Mutations in a minibinder against ribosomal silencing factor RsfS

The binder covers a stretch of β-sheet, its flanking loops and an adjoining helical segment on RsfS from Alphaproteobacteria. All structures here are computer models, and each effect on binding is predicted by evaluating them, not measured.

Target sequence: MNIQAASATSNTSPTKKSKFKESSDTLLNCIIKSLSENKAEDITTIDLRGRTSIGDFMVVASGRSTRQVSSISQKLVDILKTDLGRLSKVEGKDAGDWVLIDTGDIIVHVFRPEVREFYQIEKMWAPMDHK

Starting binder sequence: QKIKSFKGPPKMIVYVQEMLDIIGELLEEKIGESEEEREIYKEWEEKKEEFKEKYEKGEFNEKEARKLMKDLAKIRKRL

Predicted starting complex, target first:
């Protein structure tokens, strides 16, 4: 039985045998909620669609300490697994100054603020603000 | 050659390739403008070749990608 697949605007309608395949927008909202609830700061979302095939969105946020960066990252990984059944690949967690969380469709970066300022990763795909 | 999806190499390595491409595009827009930009071009070429050689030999990992990203970020800031 199809459930609310009427919109079918995506060709990947979730009504086939998938009961947990979320749209990128749904995944994005879950990510932003987790980051906000865990006190991440300066949460910025970049739409990558049409710019690169690396993912649909990039989310960048800051944590005030290495411990908070690691905690924010771990909480995100845990909630995506628990609530959406989505596994994440984490890079850089041990150092805690720049953690990359690859959720498949969305790539999340959690930085210490000074590290974020140095790399300015969100500007890689933002030509108007790039010098 | 875009690198796609969760199953590919670590994303930090993908980012090295993306940053190299971005810097190359910026350099093409500015080539011949100043001596500093010519020096940046040489540095970029050296980093591009370093990445290519190590990646093709299977000797490039996520930690090495982070080191190269730091160098590339410095290069981009000079442009």
């Amino acid at each position: 039985m199809n459930i609310q697949a009427a919109s079918a605007t995506s060709n990947t309608s979730p009504t086939k045998k998938s009961k947990f395949k979320e749209s990128s927008d749904t995944l994005l909202n879950c990510i932003i909620k987790s980051l906000s609830e865990n006190k991440a700061e300066d949460i910025t979302t970049i739409d990558l669609r049409g710019r690169t095939s690396i993912g649909d969105f990039m989310v960048v946020a800051s944590g005030r300490s290495t411990r908070q960066v690691s905690s924010i990252s771990q909480k995100l990984v845990d909630i995506l697994k628990t609530d959406l059944g989505r596994l994440s690949k984490v890079e850089g967690k041990d150092a805690g100054d720049w953690v990359l969380i690859d959720t498949g469709d969305i790539i999340v970066h959690v930085f210490r603020p000074e590290v974020r300022e140095f790399y300015q990763i969100e500007k890689m795909w933002a030509p108007m603000d790039h010098k | 050659q875009k690198i796609k999806s969760f199953k590919g190499p670590p994303k930090m390595i993908v980012y090295v390739q993306e940053m190299l491409d971005i810097i190359g595009e910026l350099l093409e827009e500015k080539i011949g403008e100043s001596e500093e930009e010519r020096e940046i071009y040489k540095e970029w070429e050296e980093k591009k070749e370093e990445f290519k050689e190590k990646y093709e030999k299977g000797e490039f990992n996520e930690k090495e990608a982070r080191k190269l990203m730091k160098d590339l970020a410095k290069i981009r800031k000079r442009l």

Helix 1 of the 79-residue binder lies against target Ile54, Trp98, Leu100, His109, Met124 and Trp125. Helix 3 runs from target Glu91 to Phe118 and Tyr119. Each variant is made from and compared with the parent, the best design so far, initially the starting binder.

(1) K70P makes the modelled interface deteriorate sharply. Binder Lys70, in helix 3, rests against target Phe118; proline keeps that contact and adds Tyr119. The likely cost lies in the backbone, since proline cannot donate a helical hydrogen bond.

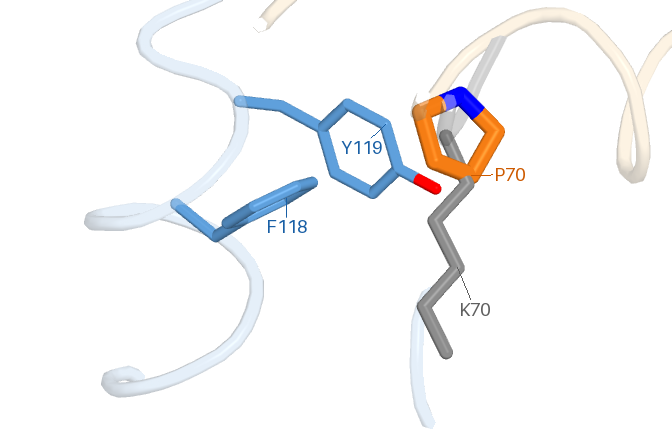
K70P beside target Phe118 and Tyr119, with the old side chain gray, the new one orange and target residues blue. Only one of the repeated predictions is pictured each time, with dashes for its possible hydrogen bonds; a bond that most other predictions lack is treated as absent in the text.

(2) With K11F and E62R, the modelled interface deteriorates greatly. In helix 1, binder Lys11 lies along target Ile54, Leu100 and Ile107, forms a salt bridge with Asp102 and makes a backbone hydrogen bond with Glu91. Phenylalanine only touches Asp102. Arg62, in helix 3, turns a like-charge approach to target Glu91 into a salt bridge, but the binder shifts, and its Met12 and Arg66 lose hydrogen bonds to Glu91. Neither mutation can be blamed separately.

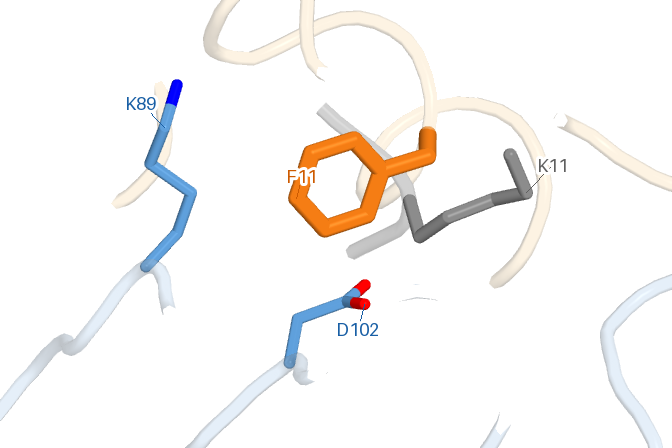
K11F near target Lys89 and Asp102, with the old binder superimposed on the new pose.

(3) The modelled interface improves with M19A and R76W. In helix 1, Ala19 only grazes target Met124 and Trp125, where methionine lay against Met124. In helix 3, Trp76 trades arginine's hydrogen bond to the target Tyr119 backbone for packing against Lys123 and Met124. Binder Met12 also reaches target Leu100, and binder Ile22 reaches target Trp125. The broad indole may cover Met124 well while alanine makes room, although their contributions are not separated. This variant becomes the parent.

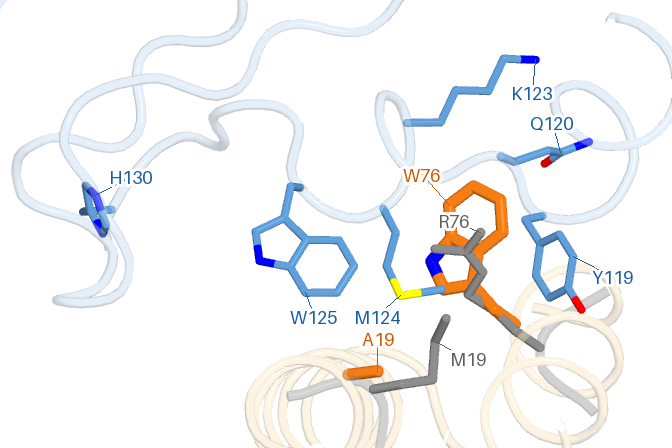
R76W and M19A among target Tyr119, Gln120, Lys123, Met124 and Trp125.

(4) K70P, now in the new parent, causes the modelled interface to deteriorate. Lysine and proline both contact target Phe118 and Tyr119, so the contacts offer no explanation, and strain in helix 3 is again plausible.

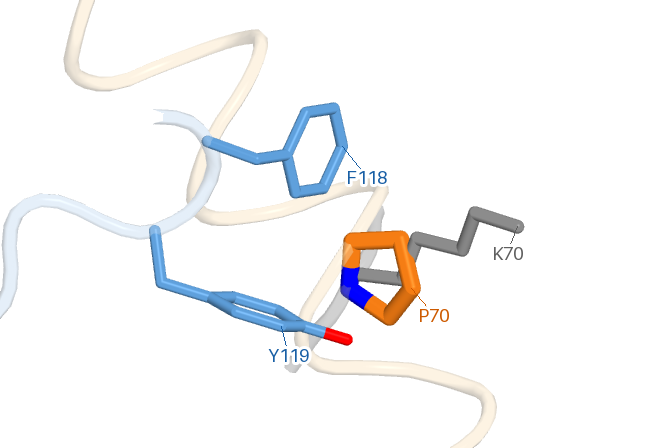
K70P against target Phe118 and Tyr119.

(5) On introducing M12A, the modelled interface deteriorates markedly. Binder Met12 extends from helix 1 to target Trp98 and Leu100. Alanine retains the backbone hydrogen bond with target Glu91 but reaches neither residue, probably leaving this nonpolar patch poorly filled.

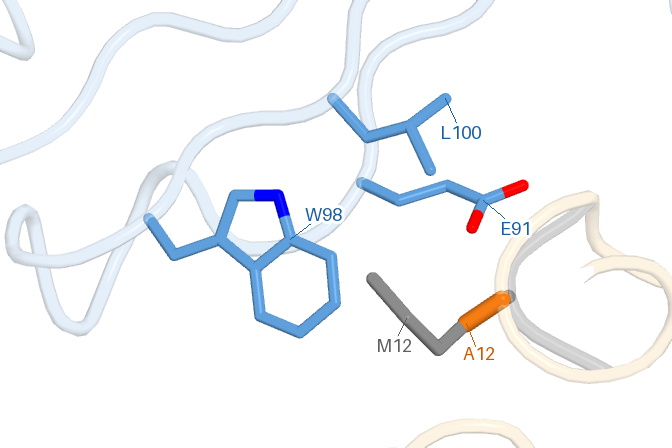
M12A beside target Glu91, Trp98 and Leu100.

(6) K11I and M12S together make the modelled interface deteriorate. Ile11 preserves the nonpolar contacts with target Ile54, Leu100 and Ile107 but cannot form the salt bridge with Asp102. Ser12 adds a hydrogen bond to target Glu91 and leaves Trp98 and Leu100. Either loss could contribute.

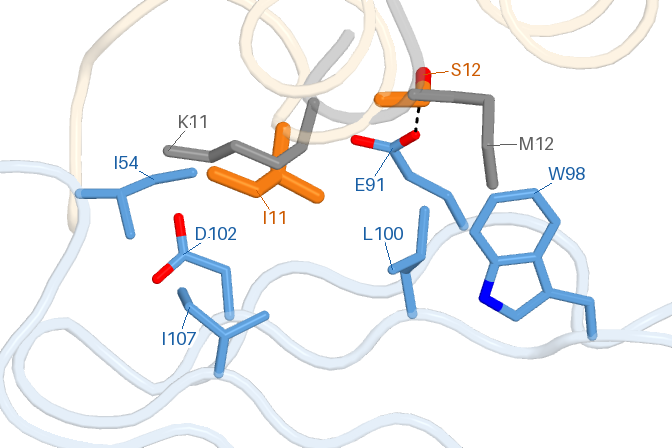
K11I and M12S with target Ile54, Glu91, Trp98, Leu100, Asp102 and Ile107.

(7) The modelled interface also deteriorates with M12S alone, so this mutation could account for the preceding result. Serine hydrogen-bonds to target Glu91 but lacks methionine's backbone bond and its packing on Trp98 and Leu100. The polar contact may explain why serine costs less than alanine.

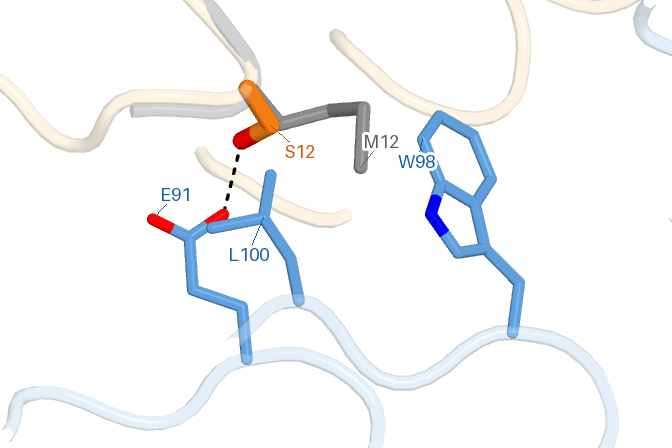
M12S near target Glu91, Trp98 and Leu100.

(8) For E62Q, the modelled interface deteriorates. Glutamine still touches target Glu91 and removes the close approach of two negative charges. That would ordinarily be expected to help, and the contacts do not account for the outcome.

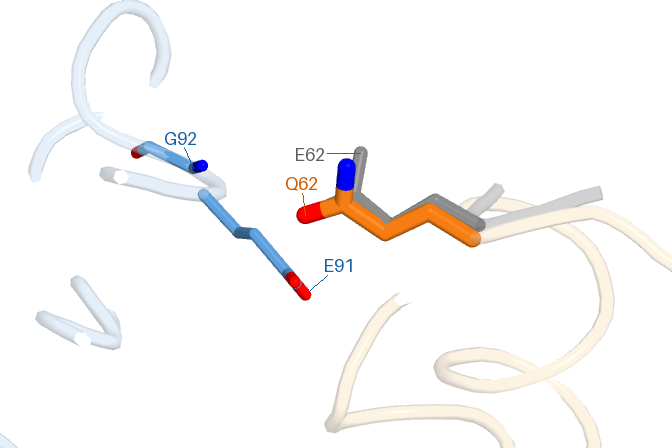
E62Q beside target Glu91 and Gly92.

(9) M12L leads the modelled interface to deteriorate substantially. Leucine touches target Trp98 but not Leu100, while neighbouring binder Lys11 loses both Leu100 and its backbone hydrogen bond with Glu91. Hydrophobicity alone seems insufficient: the shorter, branched side chain may fit where methionine does only by displacing its surroundings.

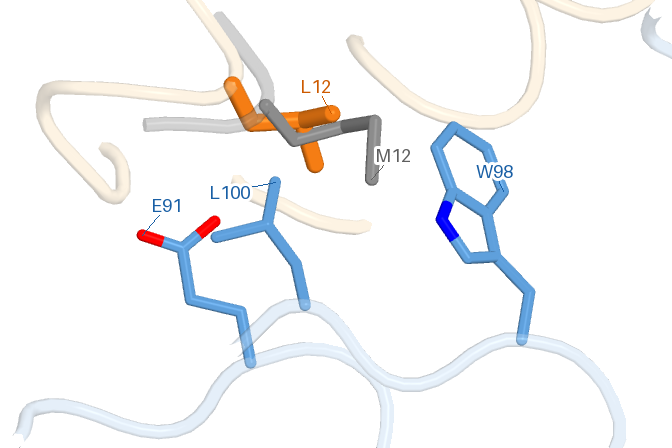
M12L with target Glu91, Trp98 and Leu100.

(10) E62D leaves the modelled interface essentially unchanged, and the parent is retained. The shorter aspartate no longer packs against target Glu91 but keeps a negative charge nearby. That packing therefore appears dispensable, and both acids fare better than the neutral amide.

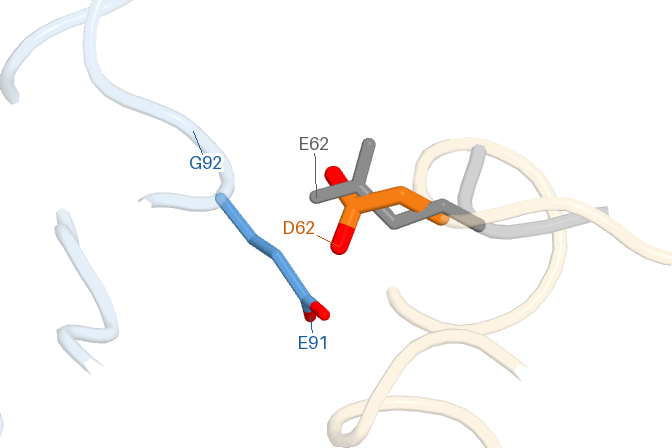
E62D next to target Glu91 and Gly92.

(11) With E18Q and I22V, both in helix 1, the modelled interface deteriorates severely. Gln18 keeps glutamate's hydrogen bond to target Thr52 and contact with Trp125, and adds Ile54. Val22, one carbon smaller than isoleucine, holds target Met124 but loses Trp125, and binder Lys70 loses target Tyr119. Reduced packing or the missing charge could be responsible.

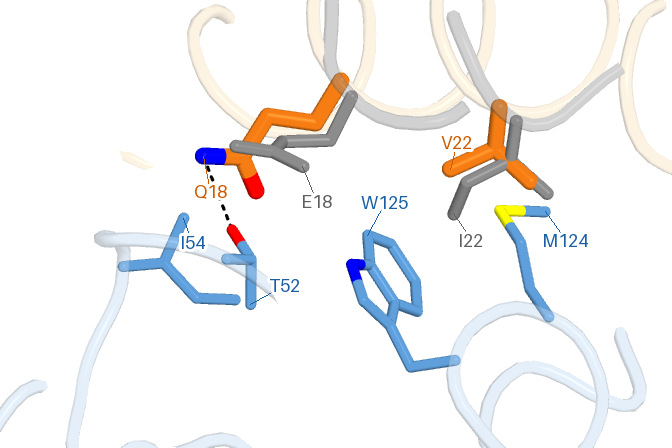
E18Q and I22V near target Thr52, Ile54, Met124 and Trp125.

(12) I22L makes the modelled interface deteriorate. Like valine, leucine touches target Met124 but not Trp125; binder Tyr15 also loses target Ile107. Because leucine and isoleucine are the same size, shape probably determines whether this position reaches both Met124 and Trp125.

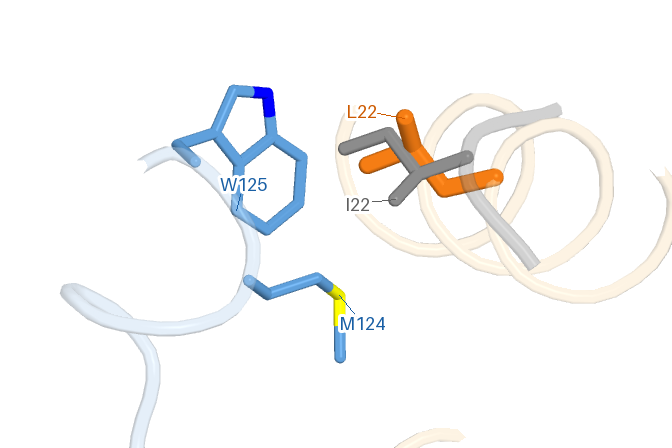
I22L against target Met124 and Trp125.

(13) The modelled interface deteriorates when Y15F is combined with R66T. In helix 1, Phe15 retains tyrosine's packing on target Ile54, Met58, Leu100, Ile107, His109 and Trp125, but not its hydrogen bond to His109. In helix 3, Thr66 scarcely reaches the target, whereas arginine hydrogen-bonds to the backbone of Glu91 and Trp98. Both mutations remove polar links, and their effects cannot be separated.

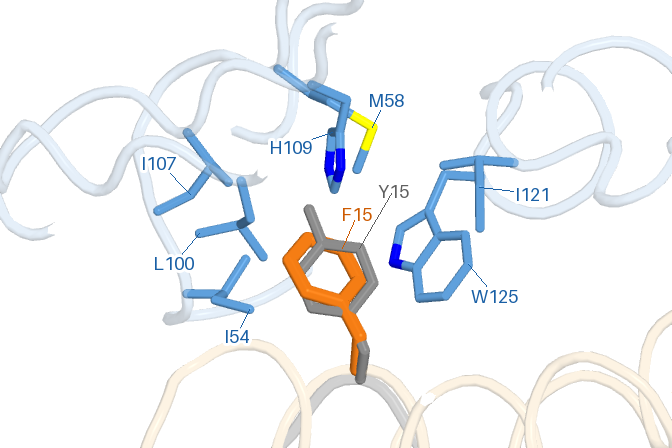
Y15F among target Ile54, Met58, Leu100, Ile107, His109 and Trp125.

(14) Under M12Q, the modelled interface deteriorates strongly. Glutamine keeps the backbone hydrogen bond with target Glu91 and touches Leu100, but loses Trp98. Binder Arg66 gains a salt bridge with target Asp97 while releasing the Glu91 backbone. Although similar to methionine in length, a polar amide probably suits this patch poorly.

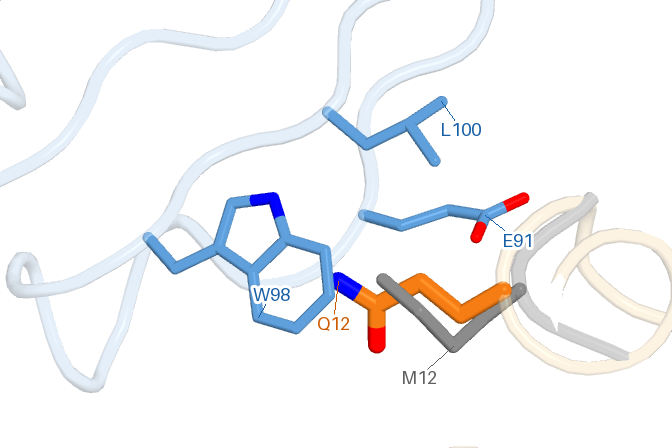
M12Q beside target Glu91, Trp98 and Leu100.

(15) With Y15L, the modelled interface improves. Leucine keeps target His109 and Trp125 and gains Trp98, giving up Ile54, Met58, Leu100, Ile107 and the hydrogen bond to His109. Binder Glu18 now touches target Ile54. A compact aliphatic group may sit more comfortably among these rings, and the tyrosine's hydrogen bond is evidently not required. This variant becomes the parent, carrying M19A and R76W with it.

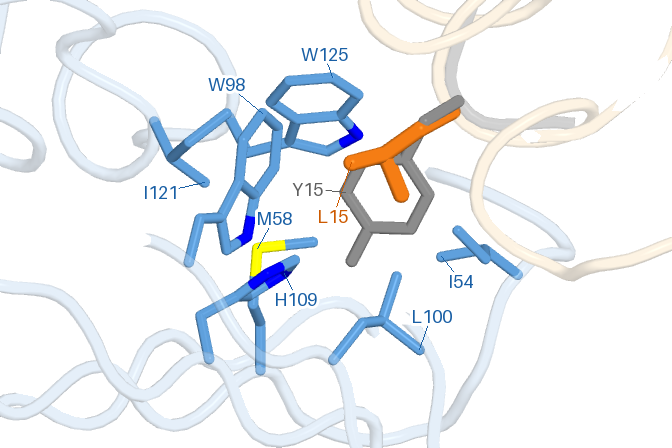
Y15L with target Ile54, Met58, Trp98, Leu100, His109 and Trp125.

(16) L15R with E62K causes the modelled interface to deteriorate sharply. Arg15 leaves target Trp98 and His109 for Ile54 and Met58, keeping Trp125 and placing a charge in largely nonpolar surroundings. Lys62 touches target Glu91 without forming a salt bridge and loses the hydrogen bond that this parent's Glu62 makes to the Gly92 backbone. Binder Trp76 also loses target Lys123. Burying the arginine is a plausible cost, but it is not tested alone.

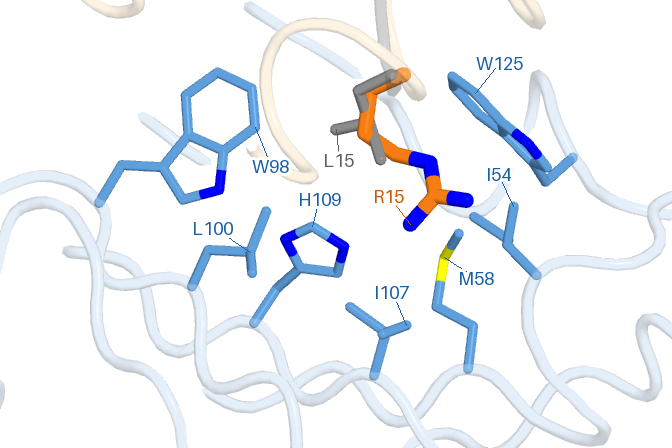
L15R among target Ile54, Met58, Trp98, His109 and Trp125.

(17) After K11M, the modelled interface is about the same, and the parent stands. Methionine keeps the backbone hydrogen bond with target Glu91 and contacts with Leu100, Asp102 and Ile107, but loses Ile54 and the salt bridge. Binder Leu15 also loses target Trp98 and His109. A long, flexible side chain may matter more at position 11 than its charge.

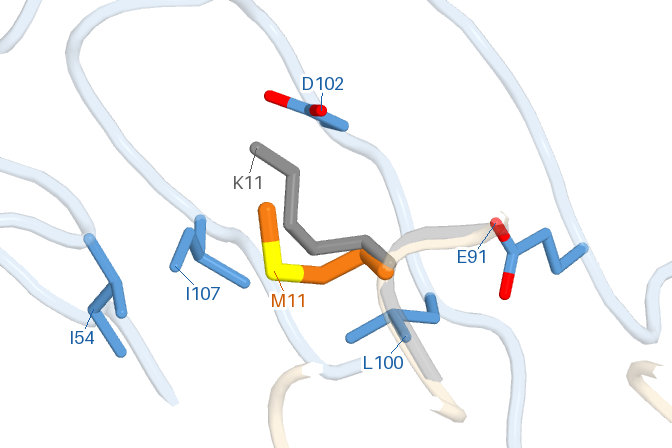
K11M near target Ile54, Glu91, Leu100, Asp102 and Ile107.

The best design is variant 15, which carries Y15L, M19A and R76W. Its modelled interface is confidently predicted and greatly improved over the start.

Final binder sequence: QKIKSFKGPPKMIVLVQEALDIIGELLEEKIGESEEEREIYKEWEEKKEEFKEKYEKGEFNEKEARKLMKDLAKIWKRL

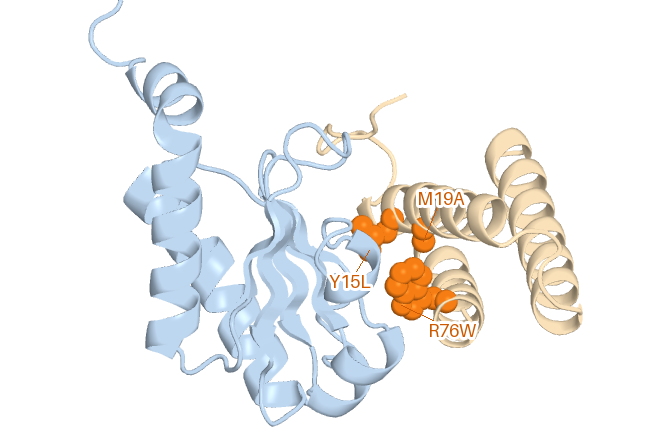
The final complex, with the target pale blue, the binder pale orange and side chains that differ from the start as orange spheres.

On the target's sheet, the predictions favor methionine at binder position 12, spanning Trp98 and Leu100; alanine, serine, leucine and glutamine all fare worse. They favor a long, unbranched lysine or methionine at position 11, over target Leu100 and Ile107, and leucine over tyrosine at 15, against target Trp98, His109 and Trp125. Around target Met124, they favor isoleucine at binder position 22 and the pairing of alanine at 19 with tryptophan at 76.

Near target Glu91, an acid at binder position 62 is preferred despite the like charge. Binder Arg66 keeps its hydrogen bonds to the target backbone, though its value is not isolated, and binder Lys70, Ala73, Lys74 and Lys77 cover target Phe118. The predictions argue against proline at binder position 70, glutamine at 62 and leucine at 22. With less certainty, since they appear only in double mutants, they also disfavor phenylalanine at 11, arginine at 15, a positive charge at 62, threonine at 66, and glutamine at 18 with valine at 22.